User: How can a nanobody grip a surface that mixes charged and greasy helical side chains with a largely polar loop? The target is Enhancer of rudimentary homolog from Naegleria.

Target: MSKGHSILLVQFEKSAQSRTYFDYESVSEMADGVCKLFERSLKKINSSKSKVQYSVADLHDWIDRLTDITCLTFKDAAYIPHDRDWIKKTVYNHLKKTVEKANKSNNNNN

Starting nanobody: QVQLVESGGGPVEAGGSLRLSCAASGRIDSDYNLAWFRQAPGKEREFLSVLFLGDGSTSIADSVKGRFTMSRDPAKITVYLQMNGLKPEDTAVYYCAATKRFGGSGTGSSDLYDDWGQGTQVTVSS

The predicted pose of the binder on its target:
Amino acid sequence: MSKGHSILLVQFEKSAQSRTYFDYESVSEMADGVCKLFERSLKKINSSKSKVQYSVADLHDWIDRLTDITCLTFKDAAYIPHDRDWIKKTVYNHLKKTVEKANKSNNNNN
Amino acid sequence: QVQLVESGGGPVEAGGSLRLSCAASGRIDSDYNLAWFRQAPGKEREFLSVLFLGDGSTSIADSVKGRFTMSRDPAKITVYLQMNGLKPEDTAVYYCAATKRFGGSGTGSSDLYDDWGQGTQVTVSS
């Protein structure tokens, strides 16, 4: 089992039938996965738009509206549980890296 | 809905220092990112630095790392760009910009920013 392997447990709605999980090879991939899930929900509302733009508050509010969310990260032959607040912080750090990457790409493209 | 006013530009000798200020007002909150860009004549806008109001962290472009630093005044929404070791090639109009957005793929750097100041001229003489 690779270091940083992550299992995201999500209950989208009040019904237990909305429970599911996603597994990722890293915390970074898990954070990207959460962003992608939110972005898909925005595309359903704005299906005519090719790009989705949002604030960190929008994403955090969406995470808070999920009935349940937990992330398990693999370390030393065990999975360590992380709560909603850890996930929100981890996703924010991921978003900052995407902004930094976009800014760097702009400076290098001539 | 965010107003940005840059100040602190002007002429400076090579090797000198300047501190630029950007006073932000209007409907600005901790979800905003504030950035410095510059544009030299005949060139595209160049990203210099960003400050994330959410946690106060900063990121700076490799081209100016070690010479420029970005900071803020938490009592007022004012951000600064400290520029040391200035060179003639730093001559440009310096812009402050603000955004709440985290875009998906295909979003260019300057396209992320919704609100821009009018800029302040920095002229570095040899």

Expert: It must cover nonpolar groups while finding partners for the polar ones it takes out of water. All structures and binding changes here are computed, not measured. Numbering runs sequentially along each chain, and mutations are always in the binder.

User: Is D31→W + G54→A + G103→A an upgrade or a downgrade? D31 in CDR1 grazes target V56 and A57, G54 in CDR2 target Y92, and G103 in CDR3 target V52 and Q53.

Expert: A large predicted downgrade. No reliable pose emerges, and this step cannot single out a cause. The start remains the working design.

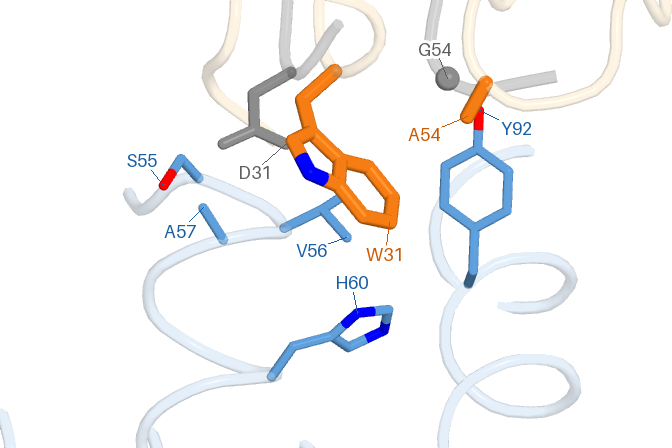
D31→W + G54→A near target V56, A57 and Y92, with old side chains gray, new ones orange and target residues blue. In every panel, a dashed line is a polar contact in that particular model; a bond that most other predictions lack is treated as absent in the text.

User: D55 lies against target Y92 and forms a salt bridge with K96. Where does D55→E stand?

Expert: Far behind in predicted binding, with no convincing placement. The charge is conserved, so the extra methylene probably misplaces the carboxylate.

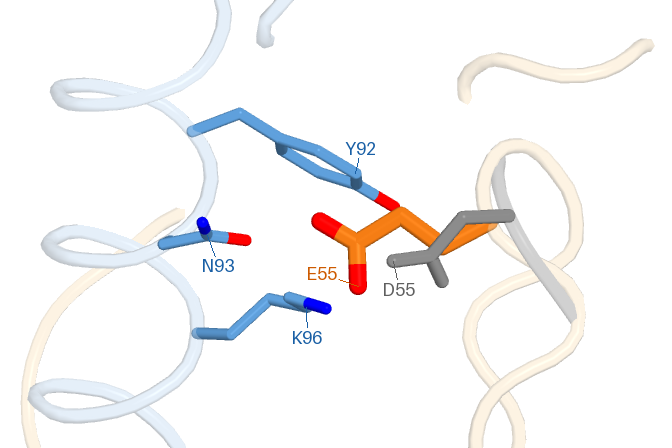
D55→E overlaid on the earlier pose, near target Y92, N93 and K96.

User: R101 packs against and hydrogen-bonds to target Q53. Does R101→H gain or lose affinity?

Expert: Neither, as modelled, so arginine stays. Histidine keeps the packing, while the hydrogen bond and binder D62's salt bridge to target K104 disappear, suggesting neither is essential.

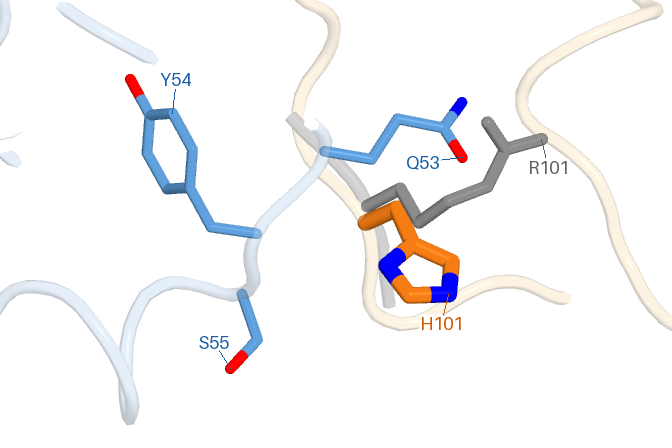
R101→H beside target Q53, Y54 and S55.

User: Is D31→T + R101→Y + Y113→K an upgrade or a downgrade? D31 skims target V56 and A57, R101 holds target Q53, and CDR3's Y113 brushes target N103.

Expert: A large predicted upgrade, and the new working design. T31 rests on target V56, Y101 covers target Q53 and Y54, and K113 just reaches Q53. Binder G54's backbone bonds to target Y92, and binder F102 adds packing against target Y54. Broader packing may help, but the three mutations cannot be separated here.

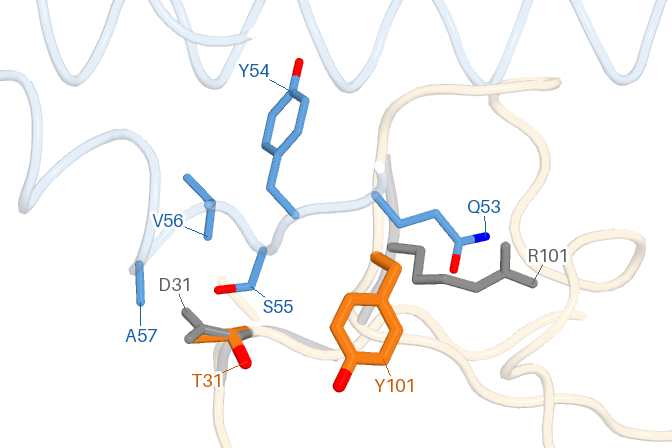
R101→Y + D31→T near target Q53, Y54 and V56.

User: K113 makes only that light contact with target Q53. Where does K113→I stand against the working design?

Expert: Behind it, by prediction. Isoleucine finds no lasting partner, and binder F102 loses its packing on target Y54, although binder L112 meets target Q53. This apparently exposed position may prefer a charged side chain.

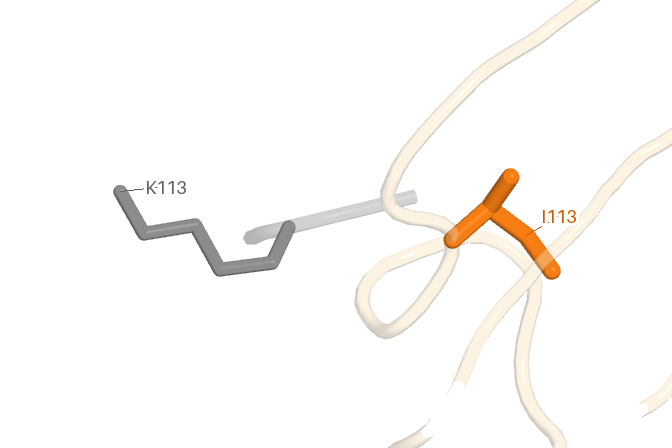
K113→I, with the old binder overlaid on the new pose.

User: Does K113→R, replacing the same lysine near target Q53, gain or lose affinity?

Expert: Predicted affinity is about unchanged, so lysine stays. Arginine grazes target N103, and CDR3 trades some packing for backbone bonds to target V52 and Y54. A flexible positive side chain seems sufficient.

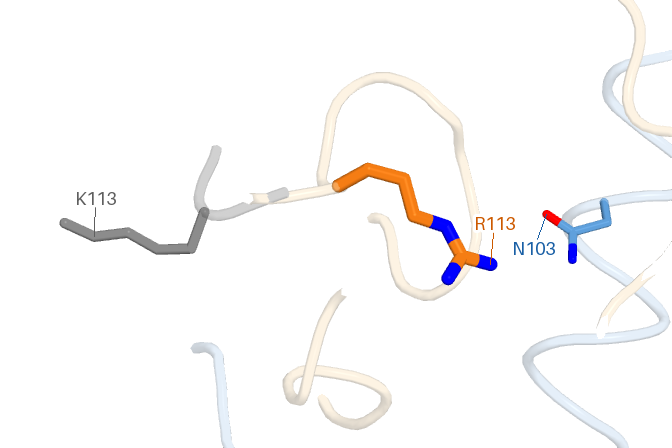
K113→R near target N103, with the old binder overlaid on the new pose.

User: T31 rests on target V56. Is T31→V an upgrade or a downgrade?

Expert: A sideways move in the model, and not retained. The pose shifts, leaving valine without steady contact, while binder Y32 settles against target V56, Y92 and L95, perhaps compensating.

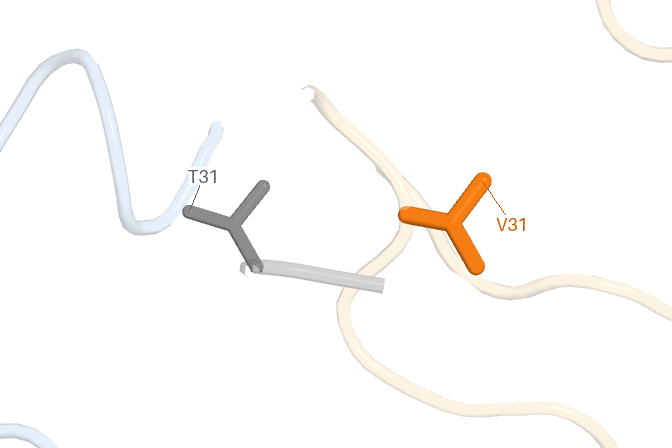
T31→V, with the old binder overlaid on the new pose.

User: S57 in CDR2 hydrogen-bonds to target K96. Where does S57→D stand?

Expert: Level in predicted binding, so serine stays. Aspartate makes a salt bridge with K96, but binder G54 loses its bond to target Y92. That loss, or the cost of stripping water from a charge, may cancel the benefit.

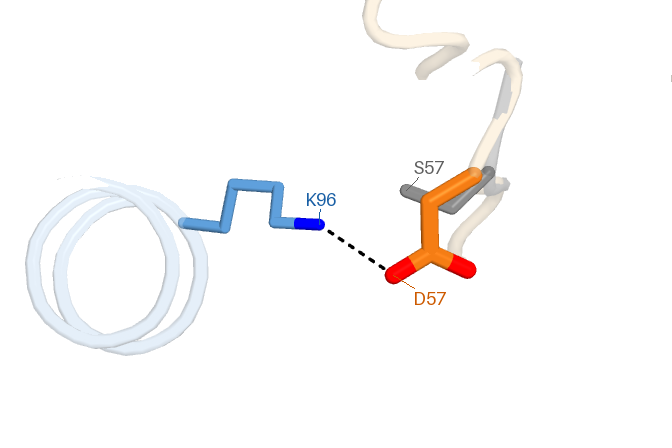
S57→D beside target K96.

User: Tell me whether F52→S + G104→F + S109→V gains or loses affinity. CDR2's F52 presses on target K96 and V99; in CDR3, G104 skims target K51 and V52, and S109 has no steady partner.

Expert: It is predicted to lose heavily, with no dependable pose. Lost aromatic packing or a crowded CDR3 could each contribute.

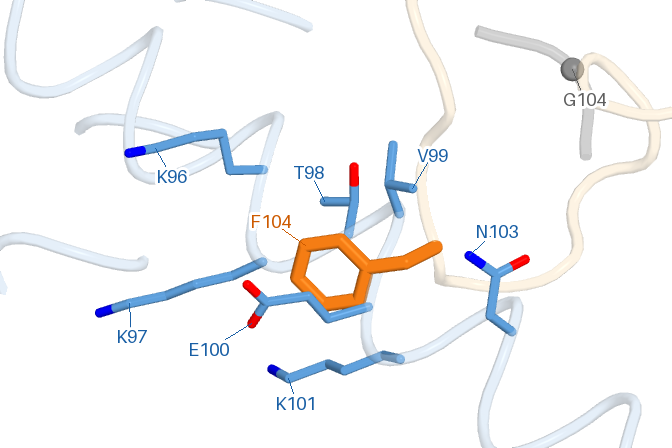
G104→F overlaid on the earlier pose, near target K96, V99, E100 and N103.

User: Is F52→L alone, replacing the ring on target K96 and V99, an upgrade or a downgrade?

Expert: A large computed downgrade, again without a trustworthy pose. Being hydrophobic appears insufficient; the flat ring probably covers the valine and the lysine's carbon chain better than branched leucine can.

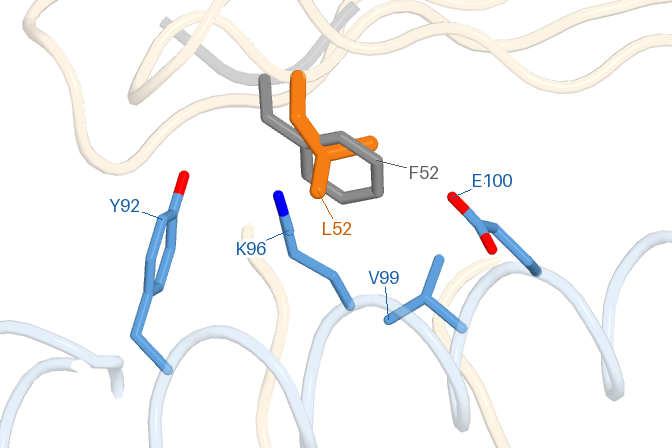
F52→L near target Y92, K96 and V99.

User: Y101 covers target Q53 and Y54. Where does the reversion Y101→R stand?

Expert: Behind the working design, as predicted. Arginine only brushes those residues, and new hydrogen bonds to target N103 and N106 do not make up the difference. This isolates tyrosine's contribution, which likely comes from its ring packing.

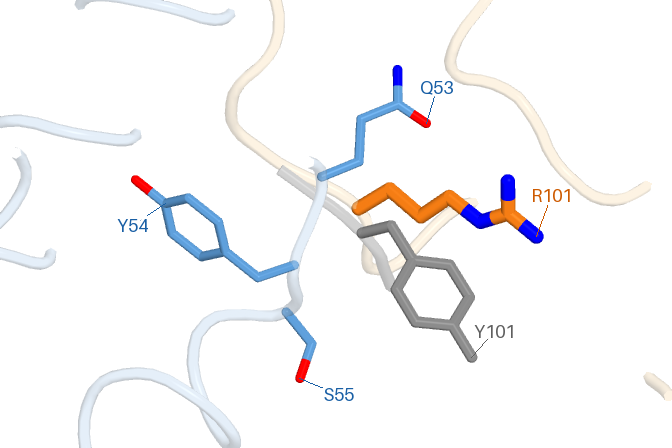
Y101→R beside target Q53, Y54 and S55.

User: Does S57→I, replacing the serine bonded to target K96, gain or lose affinity?

Expert: It loses predicted affinity. Isoleucine hardly meets K96, and binder G54's bond to target Y92 goes. Since serine and aspartate both serve, the lysine probably needs an oxygen partner here.

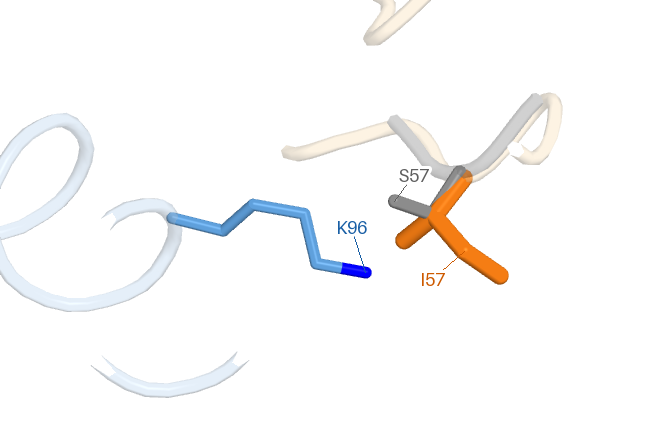
S57→I beside target K96.

User: T107 in CDR3 sits against target A102. Is T107→R an upgrade or a downgrade?

Expert: Neither in the prediction, so threonine stays. Arginine forms salt bridges with target D32 and E39; the contacts do not explain why these bring no gain.

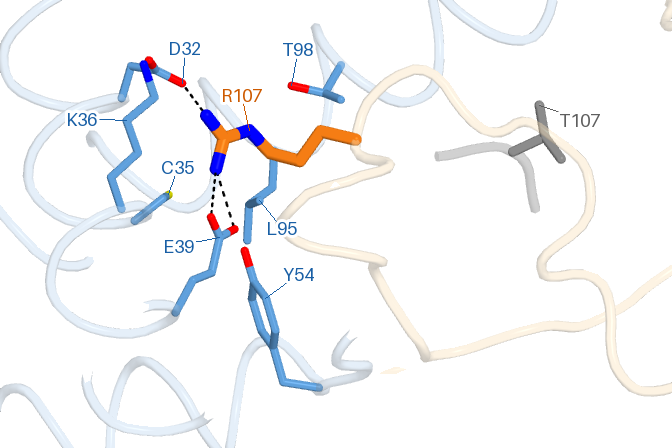
T107→R near target D32 and E39, with the old binder overlaid on the new pose.

User: G103 lightly touches target V52 and Y54. Where does G103→A stand by itself?

Expert: Ahead in modelled binding, and it joins the working design. Alanine merely grazes V52, but binder S105 gains hydrogen bonds to target E39 and binder T107 meets target K51, though binder F102 loses its packing on target Y54. The methyl may favor a useful loop shape.

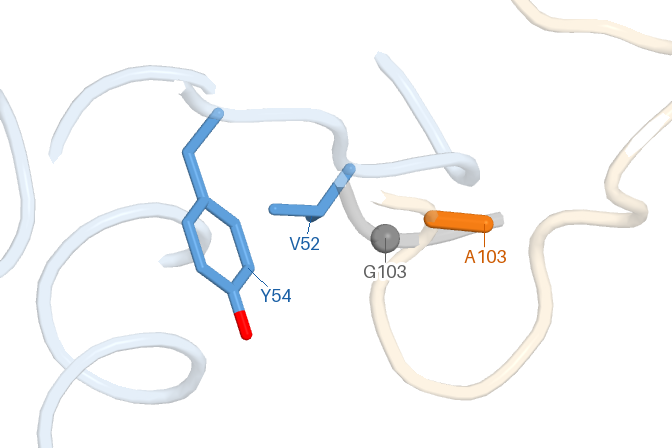
G103→A near target V52 and Y54.

User: K100 in CDR3 leans on target S55. Does K100→N gain or lose affinity?

Expert: It is expected to lose a great deal. Asparagine still meets S55, and binder D111 gains a backbone bond to target Q53, but binder T107 loses its bond to target V52's backbone. The loop may be disturbed, though these contacts hardly explain so large a drop.

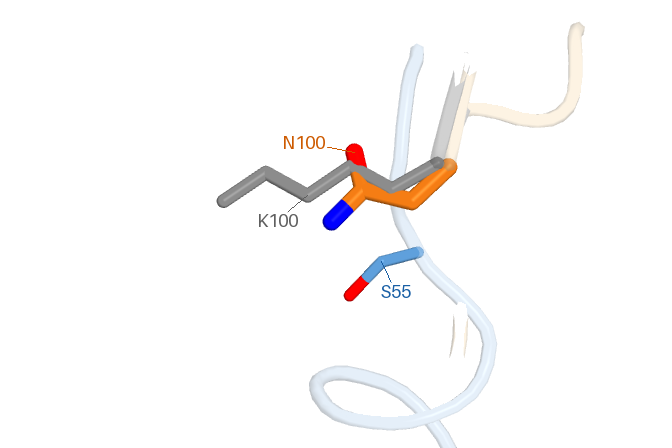
K100→N beside target S55.

User: Is T31→W, replacing the threonine on target V56, an upgrade or a downgrade?

Expert: A predicted upgrade, carried forward. Tryptophan spans target V56, A57, H60 and Y92, probably covering a patch too wide for threonine or valine. Two mutations from the first step thus help in this later background, casting suspicion on G54→A.

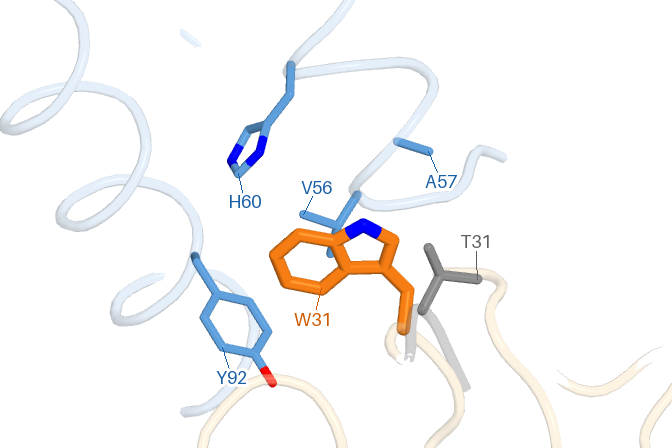
T31→W near target V56, A57, H60 and Y92.

User: Does W31→D + G104→S + G108→I gain or lose affinity? W31 covers that patch, G104 pairs backbones with target V52, and CDR3's G108 has no stable contact.

Expert: Computed affinity falls sharply. The pose shifts: D31 only skims target V56 and A57, S104 keeps the backbone bond, and I108 brushes target N103. Other contacts with target K51, V56 and Y92 go. Losing the indole plausibly matters, but its share is not isolated.

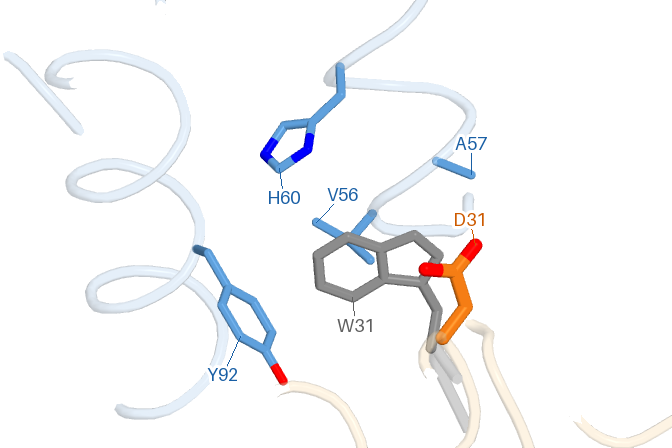
W31→D near target V56, A57, H60 and Y92.

User: G54's backbone hydrogen-bonds to target Y92. Where does G54→S stand?

Expert: Far behind, the model predicts. Serine bonds to and packs against Y92, but binder D55 loses its packing there. A side chain here may disrupt CDR2's fit, which would also be consistent with the step containing G54→A.

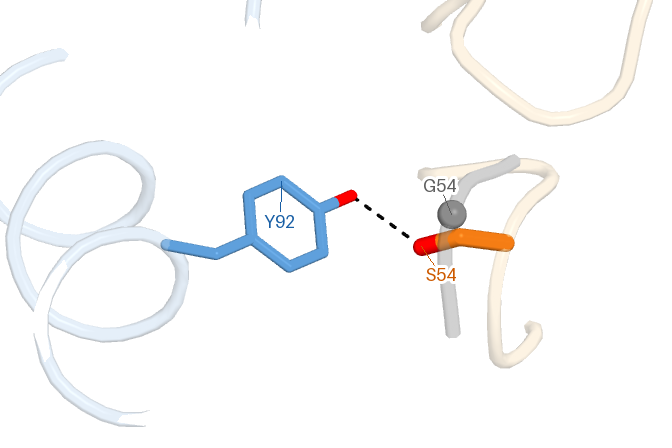
G54→S beside target Y92.

User: Which design is best overall?

Expert: The one carrying D31→W + R101→Y + G103→A + Y113→K. It is predicted to bind far better than the start, with a confidently modelled interface.

Its sequence: QVQLVESGGGPVEAGGSLRLSCAASGRIDSWYNLAWFRQAPGKEREFLSVLFLGDGSTSIADSVKGRFTMSRDPAKITVYLQMNGLKPEDTAVYYCAATKYFAGSGTGSSDLKDDWGQGTQVTVSS

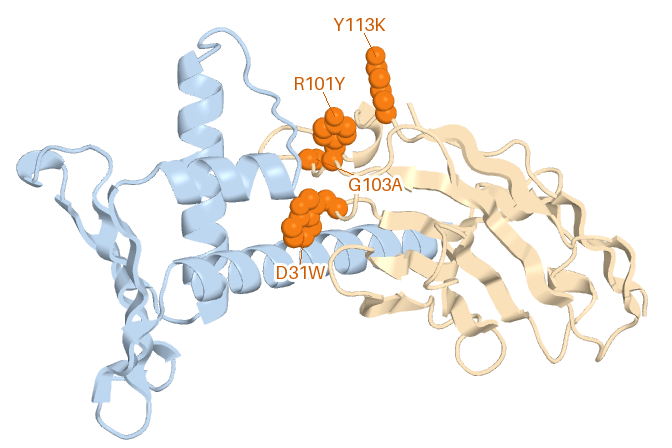
The final complex, with the target pale blue, the binder pale orange and side chains that differ from the start as orange spheres.

User: What does this target want from a binder?

Expert: The predictions favor broad aromatic side chains: binder W31 over target V56, A57, H60 and Y92, binder F52 on target K96 and V99, and binder Y101 along target Q53 and Y54. Binder F102, never mutated, adds packing on target V56, L95 and V99.

Around target K96, they favor short polar partners: aspartate at binder position 55 and serine or aspartate at 57. CDR3 pairs its backbone with target V52 and Y54, and fares best with lysine at binder position 100, alanine at 103 and lysine or arginine at 113.

They argue against shrinking the binder's ring at 52, adding a side chain at 54, lengthening the acid at 55, or placing isoleucine at 57 or 113. Extra salt bridges from 57 or 107 bring no predicted gain.